The surface that this 65-residue minibinder covers on profilin, an actin-binding protein from mites (Acariformes), is a stretch of β-sheet with exposed isoleucines and basic side chains, bordered by a helix and a loop. All structures and outcomes here are computed predictions, with nothing measured experimentally.

The target sequence is: MSWQSYVDNQICQHVDCTLAAIANIQDGSIWAKFEKDDKKISPKELKTIADTIRQNPNGFLETGIHIGGEKYICIQADNQLVRGRRGSSALCIVATNTCLLAAATVDGYPAGQLNNVIEKLGDYLRSNNY

The starting binder is: NTDAGLSEGERARLRERIRELRSEFEELEGVLTPQEMRDDVRRYLRVFRSSSLRRIANYYLRRAQ

Folding the sequences together gives this model.
């Protein structure tokens, strides 16, 4: 299964996303993405997120989470999981040994469904040595 | 007391962070359950060292009863 099929079939078929990405956790380079409308995910944003997760996840509580050109309020962060909010949109980010998974919802979409999908995909990838 | 000794620039940044934090916590109150709000605010309290920021966080913690 290609990285783009993980985004298309394992994330975007189960969650109504404004953005989704799977990236190299070391440098933020994007292996696959989905961008709705004018949202643009950059490798620089993803590298900053990955560095913060590894070095000081509590830093998100000071700065917010910047992805797709938007700022999300951090509601939870540790070395594997970051959750955020922007209005009624939810953001979930999961770190594995090799990759970073991120997705955000359209306004009003259930955050619990987003979290379930992204965190289960993260667990699946970890069980396959990613 | 933890805000003592801040430069003028540091104090200005703190004042702006206070305004931002109030707005952010009120935004979260609109989408989080009270329990989720309490859990979130407690996470900020574990991080914040500024007495001013801690006072704001404690206010929103009490509101989420």

The binder's first helix lies across profilin's Lys71, Ile73 and Arg85, while its second covers profilin's Leu61, Ile75 and Gln76. Each round mutates the working design, the best binder so far. Residues belong to the binder unless assigned to the target.

What happens with methionine in place of Ile18, a first-helix residue with no lasting target contact? The mutation is predicted to be helpful and is kept. Methionine makes no lasting contact either, so the interface does not explain the gain.

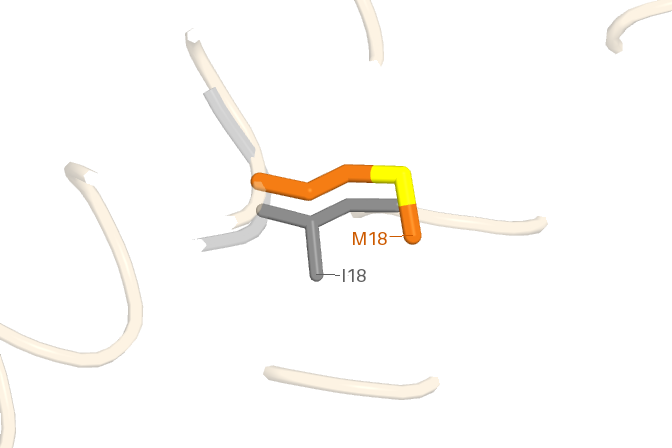
Methionine in place of Ile18, with the old side chain gray and the new orange; target residues, blue in close-ups, are too distant to appear. In every panel, a dashed line is a polar contact in that particular model; the text follows the consensus of the predictions, so the two can differ.

How does the binder fare with aspartate in place of Glu24 and glutamine in place of Glu27? Both glutamates touch profilin's Ile73; the first forms a salt bridge with its Lys71, the second a hydrogen bond to its Gly87 backbone. The calculation favors the pair, and both carry forward. Those contacts persist, and Val47 now reaches profilin's Glu62. Neither mutation can be credited alone.

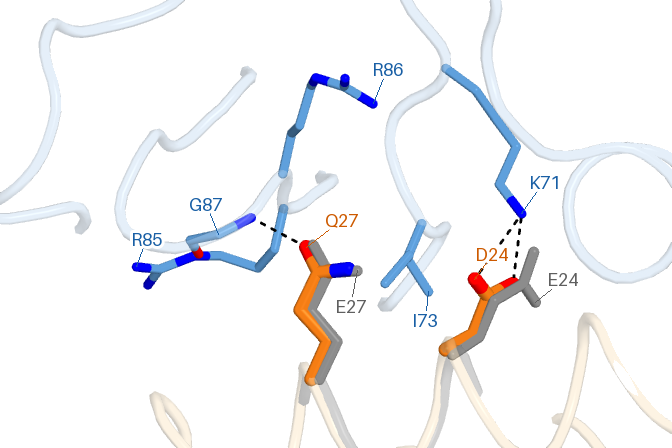
Aspartate and glutamine in place of Glu24 and Glu27, beside profilin's Lys71, Ile73 and Gly87.

What about tyrosine in place of Arg17, which hydrogen-bonds to the backbone of profilin's Leu61 and Glu62? This is predicted to be very harmful and is dropped. No reliable binding pose emerges. Tyrosine probably cannot reproduce arginine's flexible, positively charged approach to backbone carbonyls.

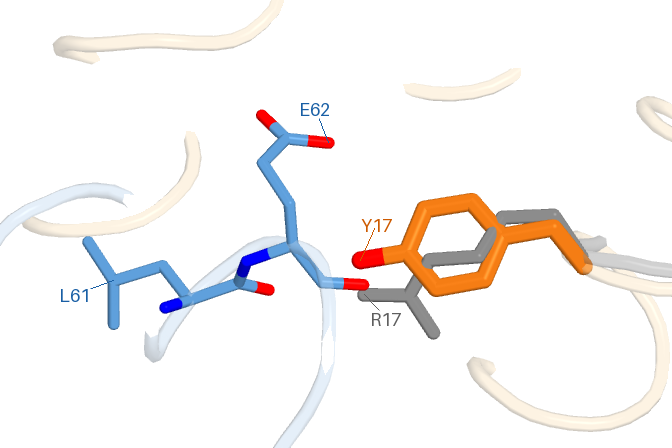
Tyrosine in place of Arg17, overlaid on the earlier pose near profilin's Leu61 and Glu62.

What follows from leucine in place of Gln27 and histidine in place of Arg43? Gln27 meets profilin's Ile73 and Gly87; Arg43, on the second helix, touches profilin's Gln76 and hydrogen-bonds to its Ile75 backbone. The pair is strongly disfavored by the calculation. The binder's placement is uncertain, so lost backbone hydrogen bonds are only a possible cause.

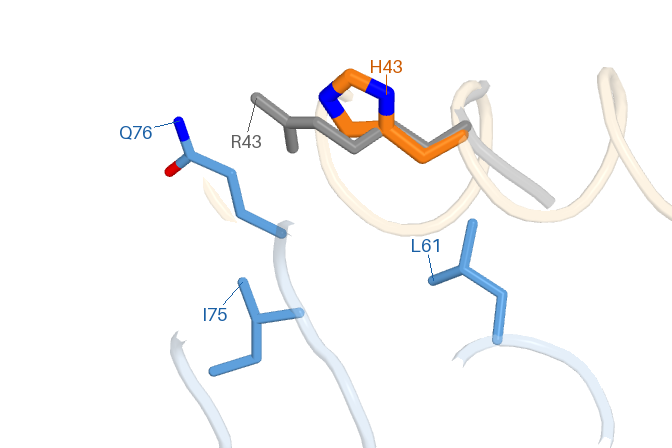
Histidine in place of Arg43, near profilin's Leu61, Ile75 and Gln76.

How do arginine in place of Glu20 and tyrosine in place of Phe48 perform? Glu20 pairs with profilin's Lys71, and Phe48, in a loop, rests against profilin's Glu62. The variant is predicted to bind far more weakly. In a shifted pose, Arg20 hydrogen-bonds to profilin's Glu62 backbone, and Tyr48 reaches the target's Leu61, Gln76 and Ala77. Both Arg20 and Asp24 lack the earlier salt bridges, and Arg17 loses its backbone hydrogen bonds. These losses plausibly outweigh the gains.

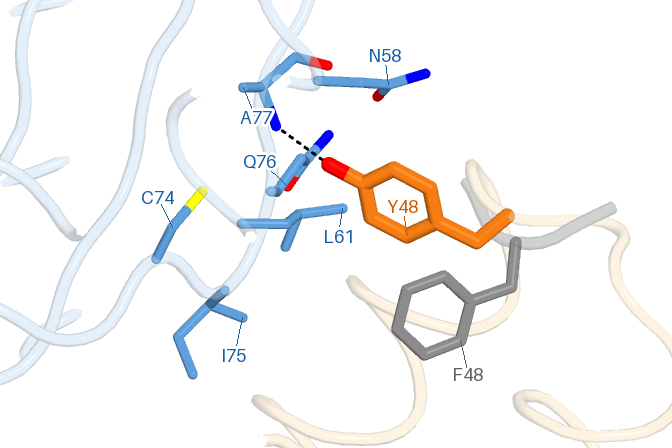
Tyrosine in place of Phe48, with the old binder overlaid on the new pose near profilin's Leu61, Gln76 and Ala77.

What if tyrosine in place of Arg17 comes with aspartate in place of Val31? Arg17 holds the backbone of profilin's helix, and Val31 touches profilin's Arg85 and Ser88. The combination is predicted to weaken binding greatly, and yields no dependable pose. Tyrosine alone does likewise, leaving the aspartate's effect unknown.

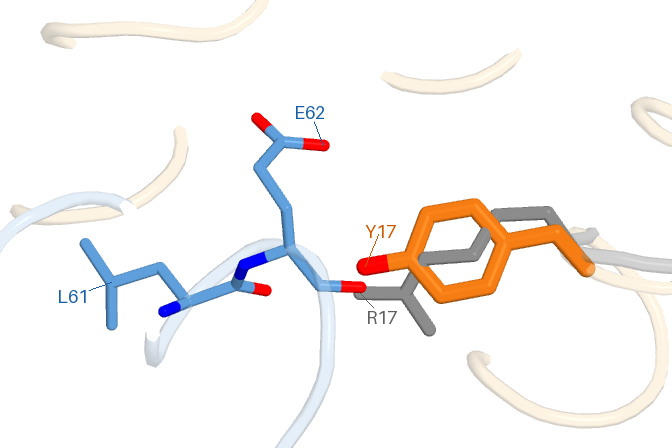
Tyrosine in place of Arg17, superimposed on the earlier pose beside profilin's Leu61 and Glu62.

What does histidine in place of Leu28 do, where the first helix meets profilin's Ile73, Ile75 and Arg85? The calculation heavily disfavors it and cannot place the binder with confidence. A polar ring probably suits this greasy patch poorly.

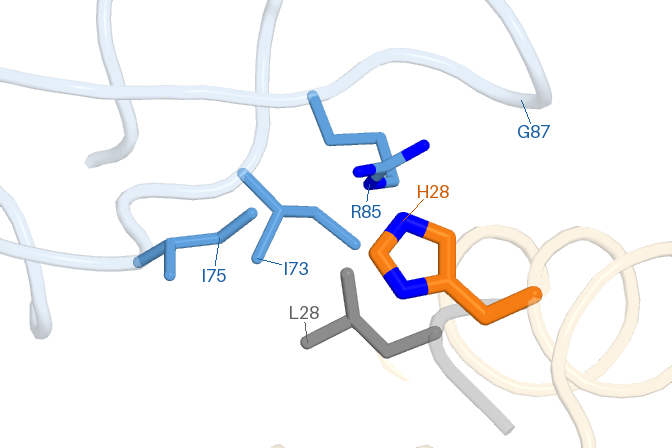
Histidine in place of Leu28, near profilin's Ile73, Ile75 and Arg85.

How about phenylalanine in place of Leu32 and asparagine in place of Asp40? Leu32, in the connecting loop, only grazes profilin's Ile75, while Asp40 rests against it from the second helix. Together the mutations are predicted to be harmful. Both new residues touch that isoleucine, and Phe32 adds profilin's Arg85, but Val31, Arg43 and Val47 lose contacts. The larger ring may disturb the fit, though its effect is not isolated.

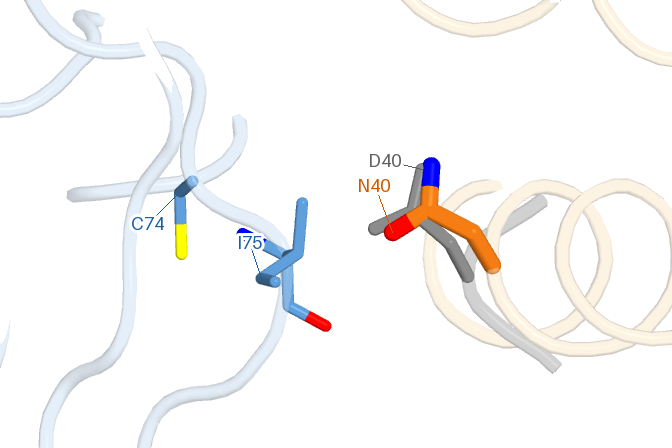
Asparagine in place of Asp40, beside profilin's Cys74 and Ile75.

What comes of tyrosine in place of Arg43, the partner of profilin's Ile75 backbone and Gln76? Much weaker binding is predicted. Tyrosine touches profilin's Leu61, Ile75 and Gln76 and hydrogen-bonds to its Asn58 and Ala77, yet Glu20 loses its salt bridge. Accommodating the ring may strain the interface elsewhere.

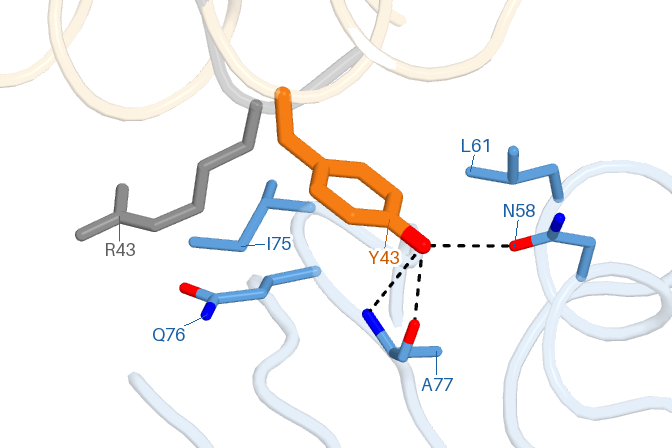
Tyrosine in place of Arg43, with the old binder overlaid on the new pose near profilin's Asn58, Leu61 and Gln76.

And serine in place of Arg43, starting from those same arginine contacts? This is predicted to be harmless but no improvement, so arginine stays. Serine merely brushes profilin's Leu61, suggesting that arginine's contacts are dispensable.

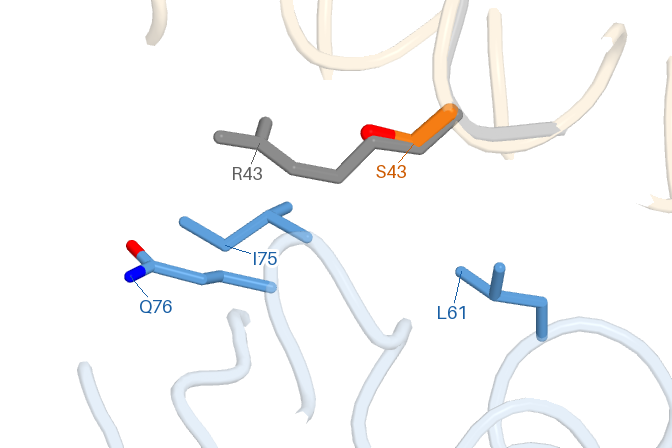
Serine in place of Arg43, near profilin's Leu61, Ile75 and Gln76.

How does glutamate in place of Arg43 compare, again opposite profilin's Ile75 and Gln76? It is predicted to be very harmful. Glutamate touches only the isoleucine, and Val47 loses profilin's Glu62. Since serine is tolerated, the negative charge is a likelier cause than arginine's absence.

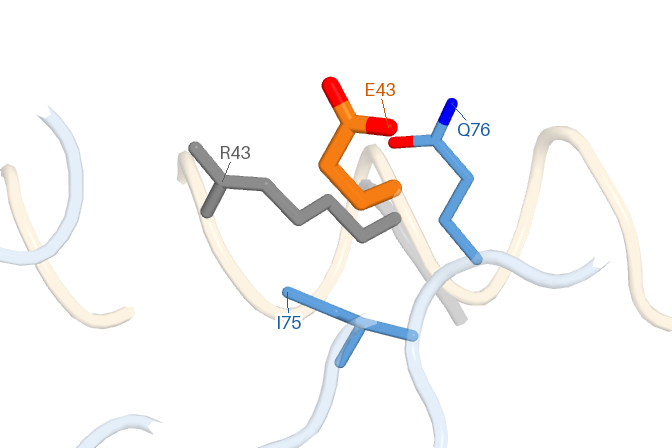
Glutamate in place of Arg43, with the old binder overlaid on the new pose near profilin's Ile75 and Gln76.

What is the effect of alanine in place of Asp40, which lies against profilin's Ile75? The variant is predicted to bind more tightly and becomes the working design. Alanine keeps that contact, probably without the cost of stripping water from a charged group beside a hydrophobic residue. It also suits a helix well.

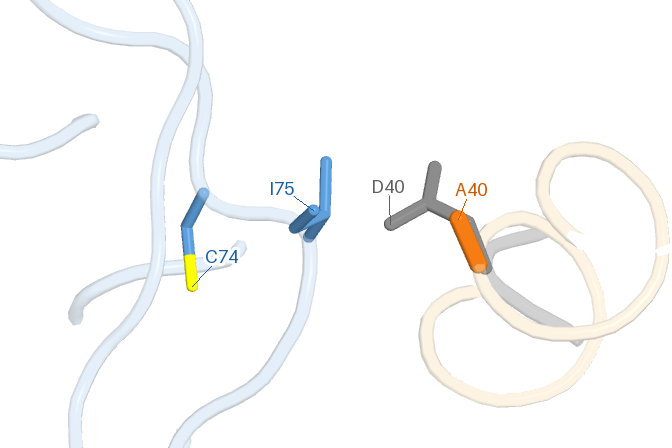
Alanine in place of Asp40, beside profilin's Cys74 and Ile75.

What results from glutamine in place of Glu20 and valine in place of Tyr44? Glu20 pairs with profilin's Lys71; Tyr44 covers profilin's Leu61 and Cys74, hydrogen-bonding to the latter's backbone. The calculation disfavors the pair. Glutamine scarcely reaches the lysine, and valine only skims the leucine, which Phe48 now touches. Either loss could be responsible.

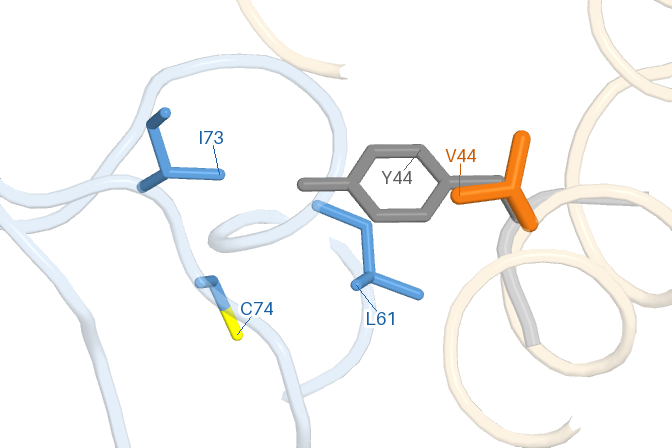
Valine in place of Tyr44, near profilin's Leu61, Ile73 and Cys74.

How does threonine in place of Ala40, the neighbor of profilin's Ile75, turn out? Predicted binding is about unchanged, and alanine stays. Threonine makes the same contact, so a small, uncharged side chain seems sufficient.

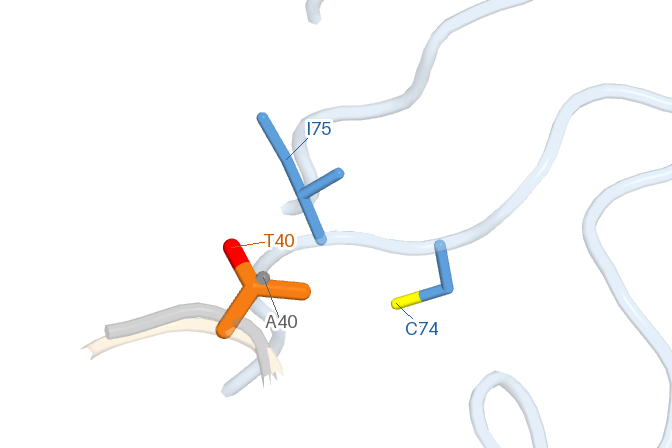
Threonine in place of Ala40, beside profilin's Cys74 and Ile75.

What about leucine in place of Arg43, which still meets profilin's Ile75 backbone and Gln76? The calculation neither favors nor disfavors it, and it is not adopted. Leucine gives up the hydrogen bond and sits against profilin's Leu61 and Gln76, again suggesting that positive charge is optional here.

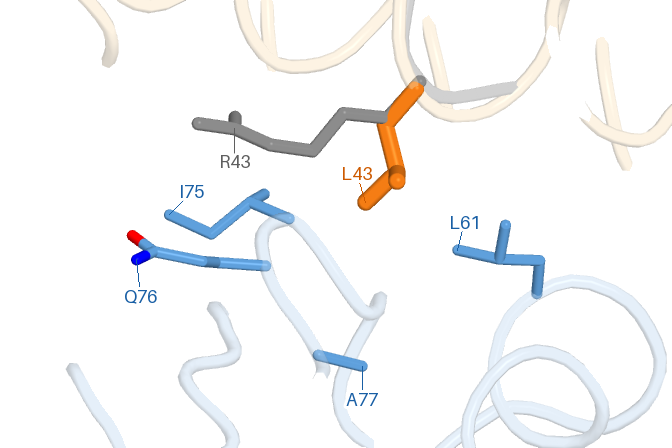
Leucine in place of Arg43, near profilin's Leu61, Ile75 and Gln76.

What happens with alanine in place of Leu28 and tyrosine in place of Leu32? Both leucines touch profilin's Ile75, and Leu28 also meets its Ile73 and Arg85. The pair is predicted to weaken binding sharply, leaving no trustworthy pose. Alanine may leave the isoleucines uncovered, or tyrosine may crowd the loop.

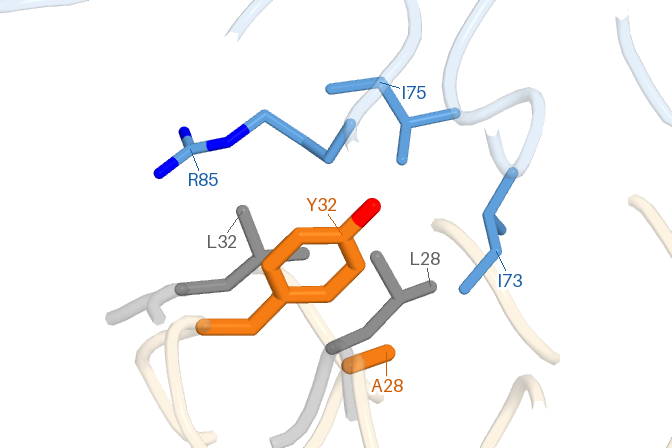
Alanine and tyrosine in place of Leu28 and Leu32, near profilin's Ile73, Ile75 and Arg85.

How do isoleucine in place of Val31 and arginine in place of Leu32 fare? The valine contacts profilin's Arg85 and Ser88, the leucine its Ile75. The mutations are predicted to be very harmful, and the pose is unresolved. Repulsion from profilin's Arg85 is plausible, but isoleucine's added bulk could also contribute.

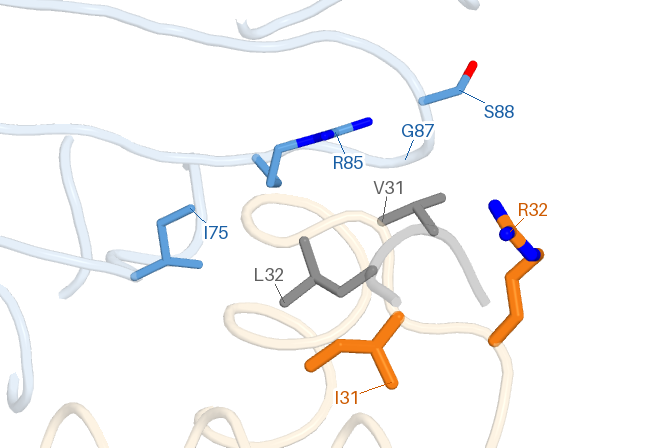
Isoleucine and arginine in place of Val31 and Leu32, overlaid on the earlier pose near profilin's Ile75, Arg85 and Ser88.

What follows from lysine in place of both Arg17 and Arg43? Arg17 now adds a salt bridge with profilin's Glu62 to its backbone hydrogen bonds, while Arg43 meets profilin's Ile75 and Gln76. The exchange is predicted to be harmless, without gain, so the arginines stay. Lys17 keeps the salt bridge and Lys43 touches the target's Gln76. The backbone hydrogen bonds disappear, suggesting that positive charge may suffice at position 17.

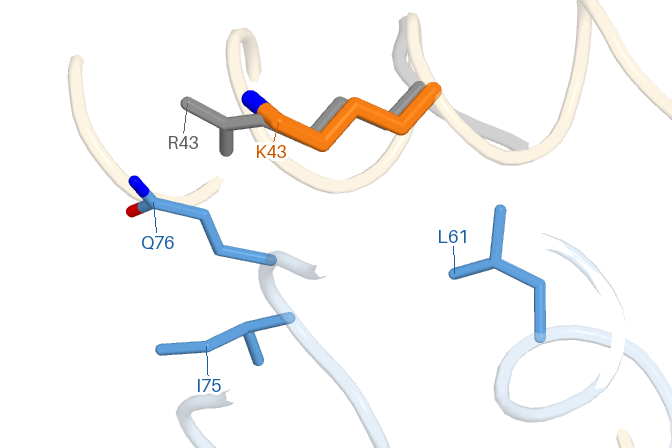
Lysine in place of Arg43, near profilin's Leu61, Ile75 and Gln76.

The best design overall carries Met18, Asp24, Gln27 and Ala40. It is predicted to bind far more tightly than the start, through a confidently modelled interface.

Its sequence is: NTDAGLSEGERARLRERMRELRSDFEQLEGVLTPQEMRDAVRRYLRVFRSSSLRRIANYYLRRAQ

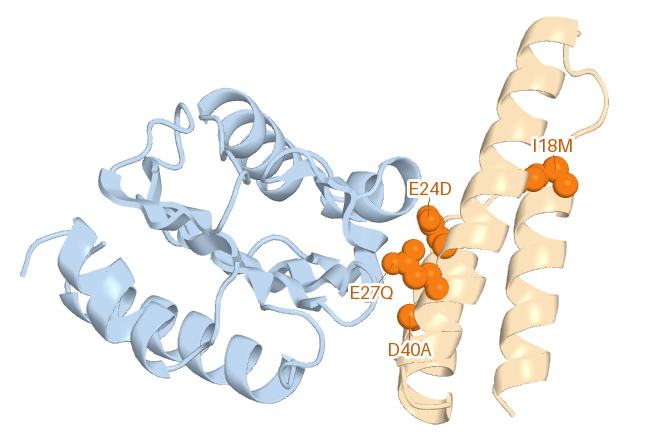
The final complex, with profilin pale blue, the binder pale orange and side chains that differ from the start as orange spheres.

The predictions favor a binder that covers profilin's Ile73 and Ile75 with uncharged side chains at the center: leucines at positions 28 and 32, valine alongside at 31, and alanine or threonine at 40. Around these, they favor a positive residue at 17 facing profilin's Glu62, and acidic residues at 20 and 24 facing its Lys71. Gln27 and Tyr44 supply hydrogen bonds to the target's backbone. Position 43 accepts arginine, lysine, serine or leucine.

The clearest choices to avoid are tyrosine at 17, histidine at 28, and tyrosine or glutamate at 43. Losing Glu20 or Tyr44, or putting an aromatic or positive residue at 32, also looks unfavorable, though that evidence comes only from paired mutations.